# Fitting a minibinder to a lipocalin-like surface

How can a small helical protein cover greasy side chains while satisfying the charges and backbone groups scattered among them? That is the problem posed by this site on a lipocalin-like domain-containing protein from Solobacterium.

Target sequence: MIRKITKLLMVSILFLITLTSCHKGSSDKNLIGQYSLVEIEKDGQAILADEIKVGDVTGFIIFNEDGTGTFMMLNDRLPFTWKDGKITGGDQTISYELDGDKLTLIISATEKIYLQRQK

Starting binder, 66 residues: SAVLDRTGKRLVRRLAAEGFSLADAAFFFAEANRKAERETFDDEESLFRFLERVAEGFAARVRAAQ

Here is the predicted structure of the unmutated complex.
């Protein structure tokens, strides 16, 4: 029970991000869909999605047809918009690479998030 | 619970105020879970104080590596 409370505390994380824009104009229809978190990498270190699950729920990202999306991690939801090869949320704009079903979010030179498209 | 919600908000504000990224939050979460699983806590307050100490140590290590 205490361990579950610990996880609940940790999941009450961060990041009420106001939506900066809800707009049309997607340029990459292949991106639309849902992707499951696989791994997070920073400064040459990595953690797997299973190490940061809340219950049986792993992180995911959803790209909607209307140019909006939601990133969920640690049981916290972060809304974003996407257009012209960029993802924008919380005054940050990041790039990504999509190689078939493998999605990589490039946060910085040392910080990447790897995801896999869900069927 | 109101205590858990308030505690979560305080931890969130600390990470943001220290300039930690989303990846940092994930790494901290993994470490804190591992450490908390080795402990027993009498109440939510002792759990929170433990997590604050873990957060302080984590933050210090990240800053020192920069």
């Amino acid at each position: 029970m205490i361990r579950k409370i610990t996880k609940l505390l940790m999941v009450s994380i961060l990041f009420l991000i106001t939506l900066t824009s809800c707009h049309k104009g997607s340029s990459d229809k292949n991106l639309i869909g849902q992707y499951s978190l696989v791994e997070i990498e920073k400064d040459g270190q990595a953690i797997l999605a299973d190490e940061i699950k809340v219950g049986d729920v792993t992180g995911f990202i959803i790209f909607n047809e209307d140019g909006t999306g939601t990133f969920m991690m640690l049981n916290d939801r972060l809304p974003f918009t996407w257009k012209d090869g960029k993802i924008t949320g919380g005054d940050q704009t990041i790039s990504y690479e999509l190689d078939g079903d493998k999605l990589t979010l490039i946060i910085s030179a040392t910080e990447k998030i790897y995801l896999q498209r869900q069927k | 619970s109101a205590v858990l919600d308030r505690t979560g908000k305080r931890l969130v504000r600390r990470l943001a105020a220290e300039g930690f990224s989303l990846a940092d939050a994930a790494f901290f979460f993994a470490e804190a879970n591992r450490k908390a699983e080795r402990e027993t806590f009498d109440d939510e307050e002792s759990l929170f104080r433990f997590l604050e100490r873990v957060a302080e140590g984590f933050a210090a290590r990240v800053r020192a590596a920069q």

All structures and binding outcomes here are computed predictions, not laboratory measurements. Each variant is built on, and compared with, the best design so far.

## 1. A25P

Problem: Ala25, in the binder's helix 2, only grazes target Leu74. What does proline do here?

Solution: It is predicted to weaken binding and is dropped. The binder cannot be placed reliably, probably because proline lacks the backbone NH that a helix needs.

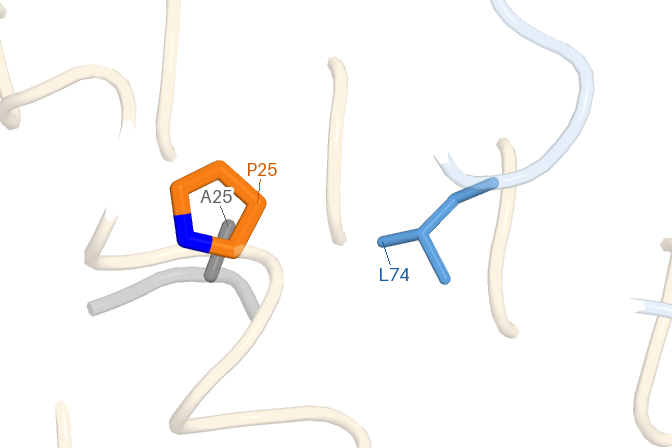
A25P beside target Leu74, with the old side chain gray, the new one orange and target residues blue. Here and below, any dashes link polar atoms that lie close in one sampled model; the text goes by what most predictions agree on, which may be fewer bonds.

## 2. N33K

Problem: Binder Asn33, further along helix 2, has no lasting contact with the target. How does lysine compare?

Solution: Computed binding goes up sharply, and N33K is kept. Lys33 hydrogen-bonds to the backbone of target Lys53, plausibly thanks to its longer reach. The binder also shifts: its Lys9 engages target Leu74 and Asp76, while its Asp24 nears the like-charged target Glu111.

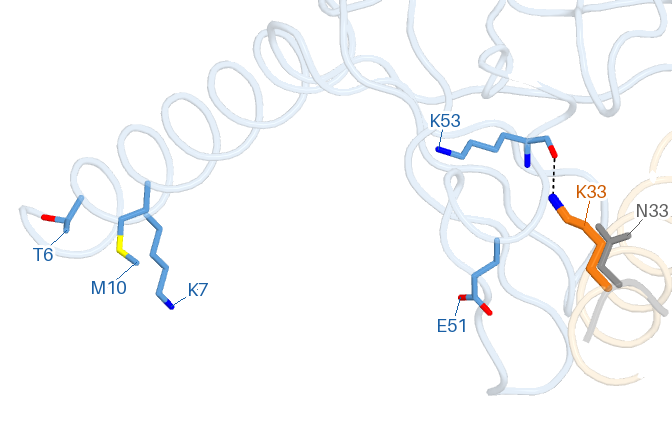
N33K with target residues including Glu51 and Lys53.

## 3. L22K, A25S, F27S, A30L

Problem: On binder helix 2, Leu22 touches target Phe71, Met73 and Leu78, and Ala25 brushes target Leu74. Phe27 covers target Ile40, Lys42 and Gln45 through Ile47, which Ala30 also meets. What if all four change?

Solution: The calculation strongly disfavors this variant, which is discarded. No dependable arrangement emerges. Polar groups at 22 and 27 probably suit their greasy surroundings poorly, though no mutation is isolated.

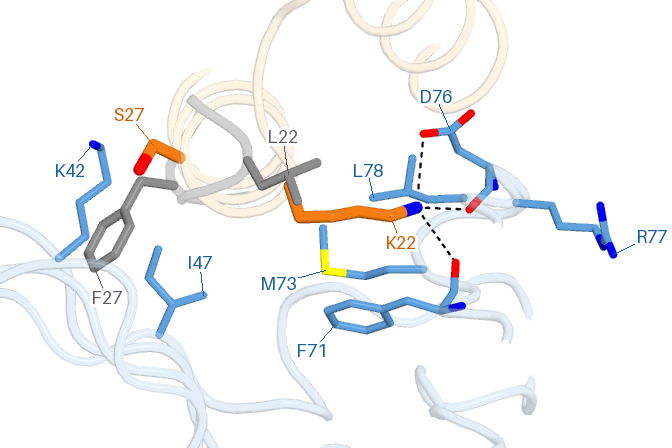
L22K and F27S with target Lys42, Ile47, Phe71, Met73 and Leu78.

## 4. K9L

Problem: Binder Lys9, in helix 1, touches target Val54, hydrogen-bonds to the Leu74 and Asn75 backbone, and forms a salt bridge with Asp76. What happens with leucine?

Solution: Predicted affinity is higher, and K9L carries forward. Leu9 rests against target Val54, Leu74 and Asn75. Burying this patch apparently outweighs the lost polar bonds, including binder Arg13's salt bridge to target Asp76.

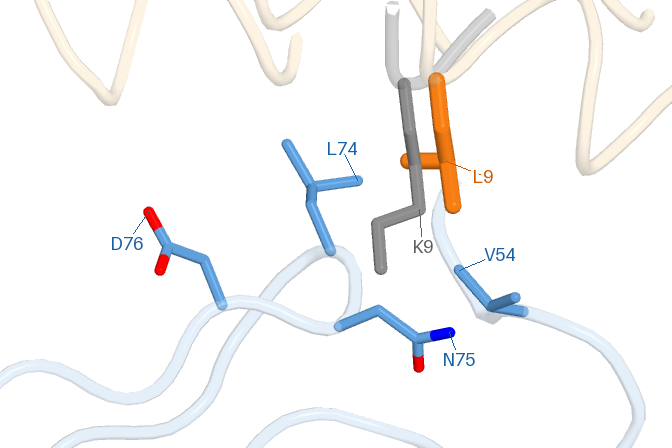
K9L with target Val54, Leu74, Asn75 and Asp76.

## 5. K33W

Problem: Binder Lys33 donates a hydrogen bond to the target's Lys53 backbone. How does tryptophan fare?

Solution: It is predicted to destabilize the complex greatly, so lysine stays. The binder's placement becomes uncertain; a rigid, bulky ring probably cannot present a donor as a flexible chain does.

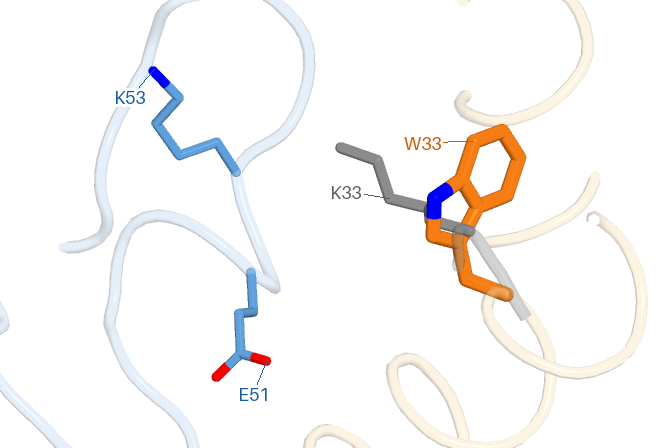
K33W with target Glu51 and Lys53.

## 6. D5V

Problem: Binder Asp5, in helix 1, touches target Val54 and hydrogen-bonds to the Gly55 backbone. What does valine change?

Solution: Computed binding goes down, and aspartate remains. Val5 only skims target Val54, and its side chain cannot hydrogen-bond, which likely explains the cost. Binder Lys33 also loses its backbone bond.

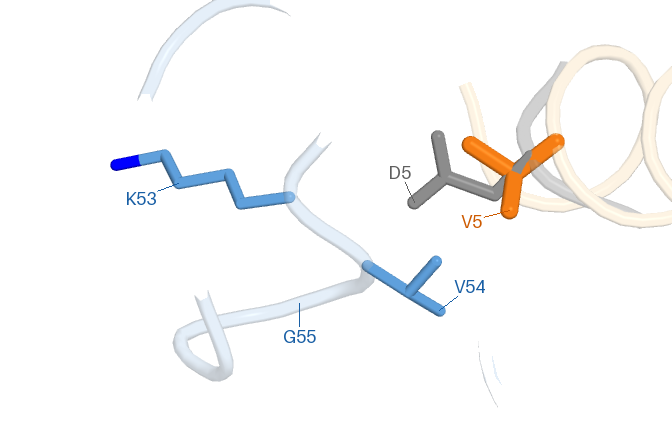
D5V with target Lys53, Val54 and Gly55.

## 7. D5E

Problem: What if binder Asp5, with those same contacts, becomes the longer glutamate?

Solution: Predicted affinity is about the same, so Asp5 stays. Glu5 preserves both the contact with target Val54 and the bond to Gly55, suggesting that the carboxylate matters more than chain length.

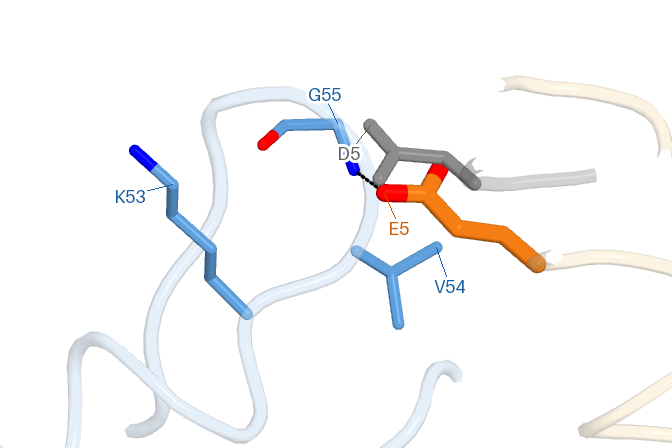
D5E with target Lys53, Val54 and Gly55.

## 8. A16R, A23I, A32G, D43S

Problem: Binder Ala23, in helix 2, touches target Glu111. The binder's Ala16 (helix 1), Ala32 (helix 2) and Asp43 (a loop) make no persistent target contact. What comes of replacing them together?

Solution: The calculation favors this variant, now the best design so far. Ile23 nestles among target Ile40, Lys42, Ile107, Glu111 and Ile113, and Arg16 forms a salt bridge with target Asp76. Gly32 and Ser43 stay unengaged. The new contacts plausibly drive the gain, but their shares cannot be separated.

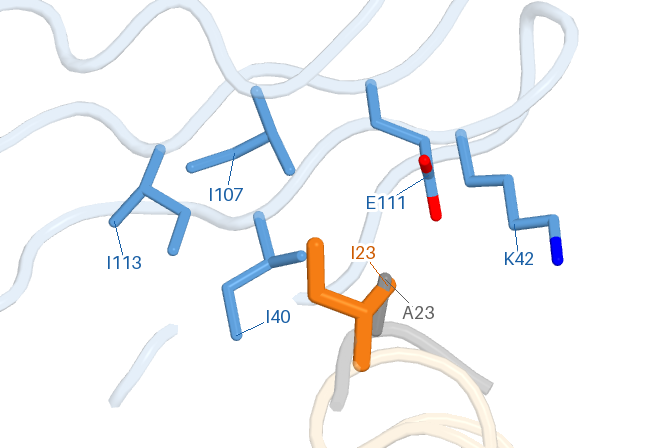
A23I with target Ile40, Lys42, Ile107, Glu111 and Ile113.

## 9. D5N, L9I, A25M, F27M

Problem: In the binder, Asp5 bonds to target Gly55, Leu9 meets target Val54, Leu74 and Asn75, and Ala25 grazes Leu74. Phe27 spans target Glu41, Lys42 and Gln45 through Ile47. How do these four mutations fare?

Solution: Predicted affinity is lower, and none is kept. Asn5 loses the hydrogen bond, Ile9 loses target Asn75, Met25 adds no contact, and Met27 retains only target Lys42 and Ile47. Any of these losses could contribute.

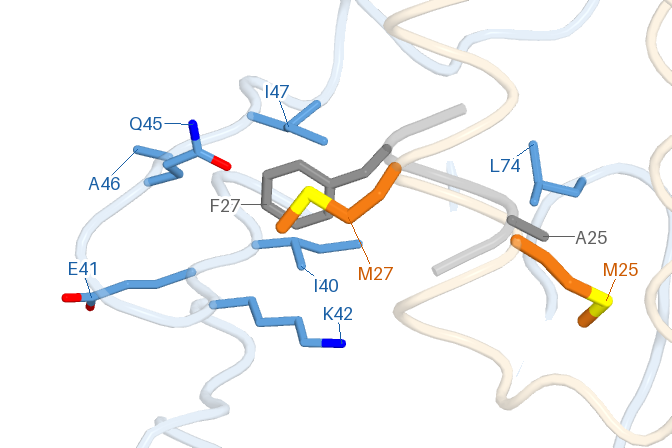
F27M and A25M with target residues including Lys42, Ile47 and Leu74.

## 10. K33R

Problem: Binder Lys33 reaches the target's Lys53 backbone. What does arginine do instead?

Solution: Computed binding hardly moves, and lysine is retained. Arg33 bonds to the backbones of target Glu51 and Lys53. Either long, flexible, positive donor seems sufficient.

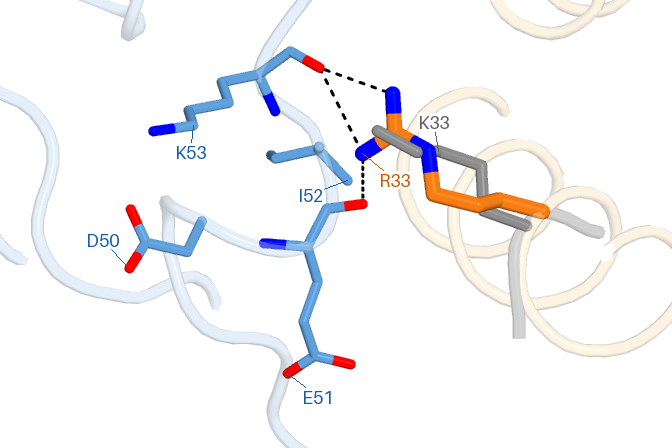
K33R with target Asp50, Glu51, Ile52 and Lys53.

## 11. F29Y

Problem: Binder Phe29, in helix 2, lies against target Ile52, Val54 and Leu74. Does adding a hydroxyl matter?

Solution: The calculation has no clear preference, so Phe29 stays. Tyr29 bonds to the target's Lys53 backbone but loses Val54, perhaps an even trade.

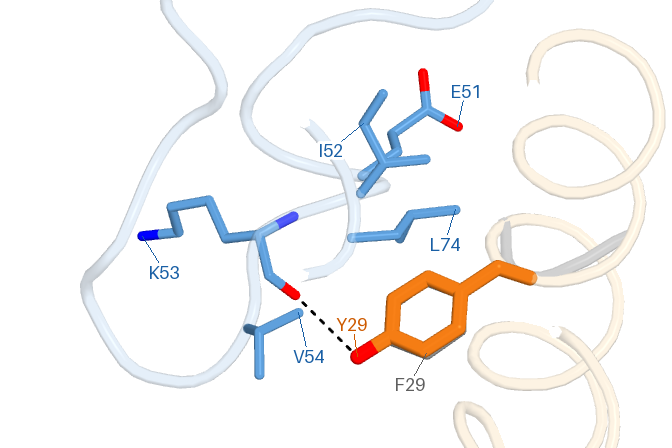
F29Y with target Ile52, Lys53, Val54 and Leu74.

## 12. L22Y, A26I, F27I, F29M

Problem: Along binder helix 2, Leu22 touches target Phe71 and Met73, and Ala26 meets target Ile52 and Met73. Phe27 covers the target strands around Lys42 and Ile47, and Phe29 contacts target Ile52, Val54 and Leu74. What does reshaping this face do?

Solution: It is predicted to weaken binding severely and is set aside. Tyr22 adds target Leu78, and Ile26 adds target Ile40 and Leu74. However, Ile27 keeps only target Lys42 and Ile47, and Met29 only Leu74. Lost aromatic coverage or crowding at 26 may be responsible.

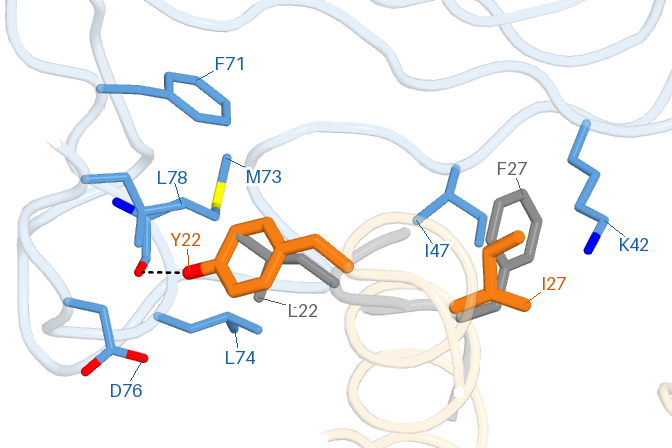
L22Y and F27I with target Lys42, Ile47, Phe71, Met73 and Leu78.

## 13. G57E

Problem: Binder Gly57, in helix 3, has no regular target partner. What does glutamate bring?

Solution: Predicted affinity is essentially unchanged, and glycine remains. Glu57 finds no partner either, presumably because it lies outside the interface.

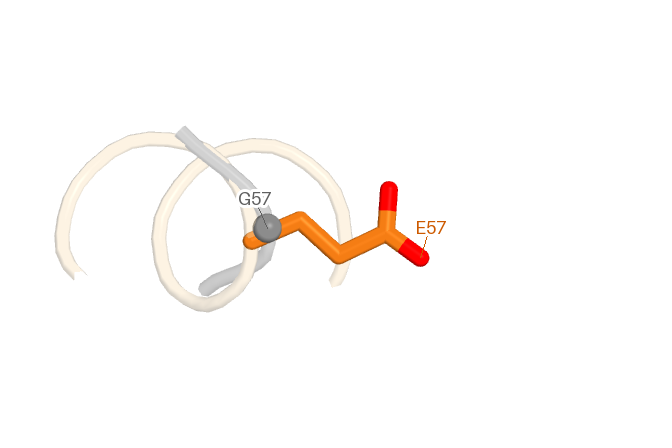
G57E, with no target residue near enough to draw.

## 14. A25G

Problem: Binder Ala25 brushes target Leu74. What if its methyl group goes?

Solution: Computed binding holds roughly level, so Ala25 stays. Gly25 makes the same faint contact. The methyl seems dispensable, suggesting that proline's penalty arises in the backbone.

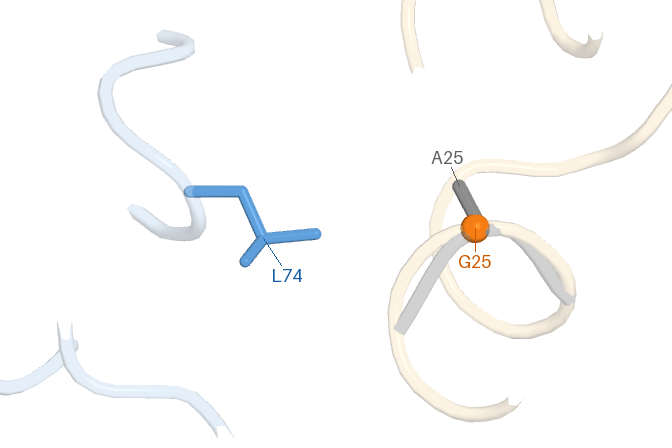
A25G beside target Leu74.

## 15. S21N

Problem: Binder Ser21, in the loop before helix 2, lightly contacts target Glu111. How does asparagine compare?

Solution: The calculation rates them about equally, and serine stays. Asn21 hydrogen-bonds to target Glu111, but binder Asp24 approaches that same carboxylate, so repulsion may cancel the benefit.

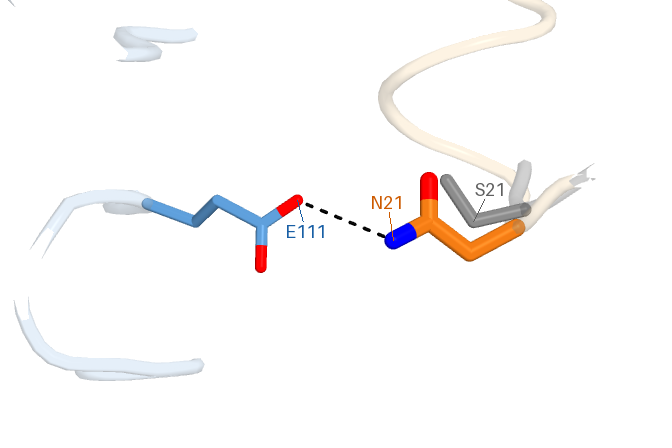
S21N beside target Glu111.

## 16. F29L

Problem: The binder's Phe29 ring touches target Ile52, Val54 and Leu74. What happens with the smaller leucine?

Solution: Predicted affinity changes little, and Phe29 is retained. Leu29 touches only target Ile52, while binder Arg34 gains a salt bridge to target Glu51. With tyrosine also tolerated, this position appears accommodating.

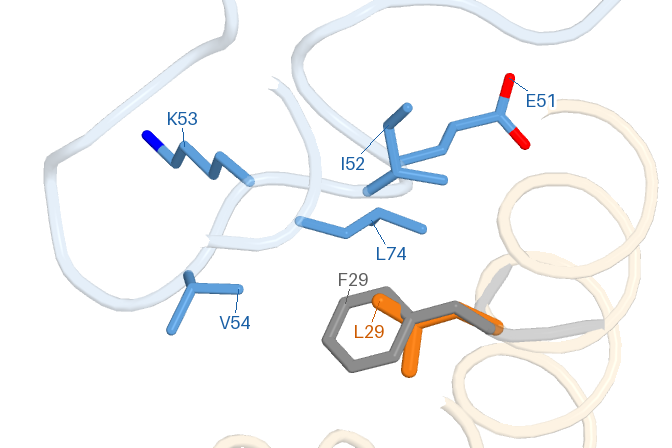
F29L with target Glu51, Ile52, Val54 and Leu74.

## 17. E37R

Problem: Binder Glu37, in helix 2, makes no sustained target contact. Does reversing its charge matter?

Solution: The complex is predicted to be about as stable, so Glu37 remains. Arg37 is equally unengaged, the likely reason.

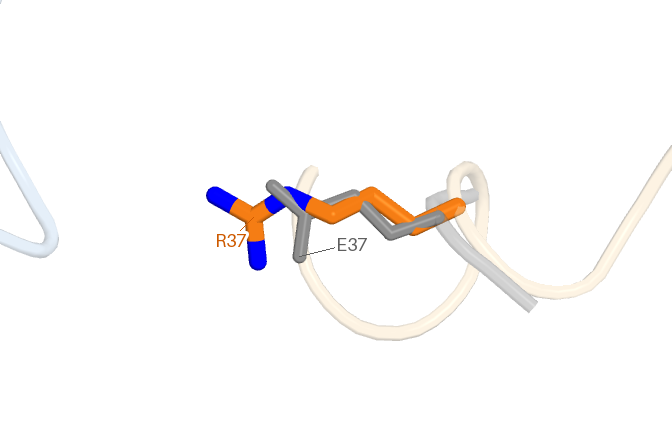
E37R, with no target residue in drawing range.

## 18. T7N, R13E, A55R, G57E

Problem: The binder's Thr7 and Arg13 (helix 1) and Ala55 and Gly57 (helix 3) currently lack consistent target contacts. What follows from changing them all?

Solution: Computed binding is much the same, and none is adopted. The replacements form no lasting contacts, suggesting that these positions tolerate varied polar chemistry.

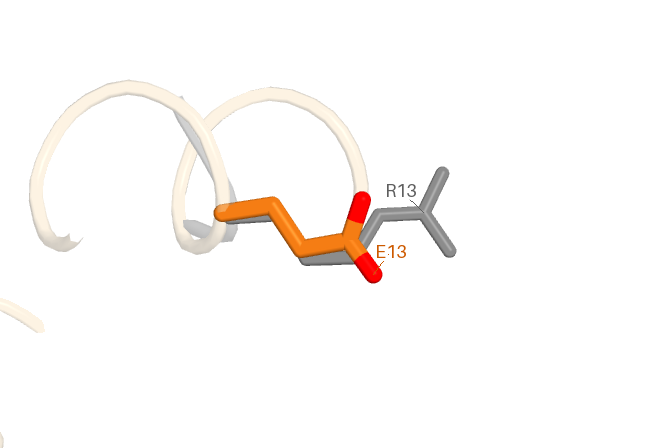
R13E, with no target residue close enough to show.

## What this target wants

The best design overall carries K9L, A16R, A23I, A32G, N33K and D43S. Its interface is confidently modelled, and its predicted binding is far stronger than the starting binder's.

Final sequence: SAVLDRTGLRLVRRLRAEGFSLIDAAFFFAEGKRKAERETFDSEESLFRFLERVAEGFAARVRAAQ

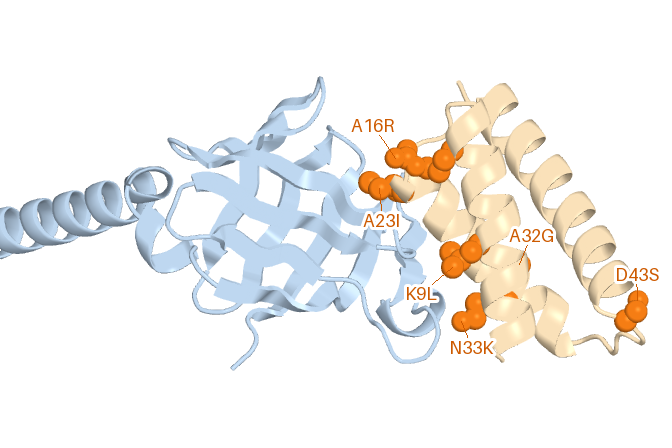
The final complex, with the target pale blue, the binder pale orange and side chains that differ from the start as orange spheres.

The predictions favor a hydrophobic face on binder helix 2. Leu22 meets target Phe71 and Met73, Ile23 sits among target Ile40, Ile107 and Ile113, and aromatic Phe27 spans the target strands around Lys42 and Ile47. Small Ala26 and Ala30 complete the fit. These preferences rest on grouped mutations, whereas single mutations show that position 29 accepts phenylalanine, tyrosine or leucine. On binder helix 1, leucine is favored over lysine at 9, joining Val12 against target Leu74.

Around this core, the calculation favors bonds to the target's backbone: a carboxylate at binder position 5 for Gly55, and lysine or arginine at 33 for Lys53. Binder Arg16 and Asp24 add salt bridges to target Asp76 and Lys42, respectively, though neither is tested alone.

The predictions argue against proline at binder position 25, tryptophan or a short asparagine at 33, valine at 5, and combinations that make the helix 2 face polar or give up Phe27's broad coverage.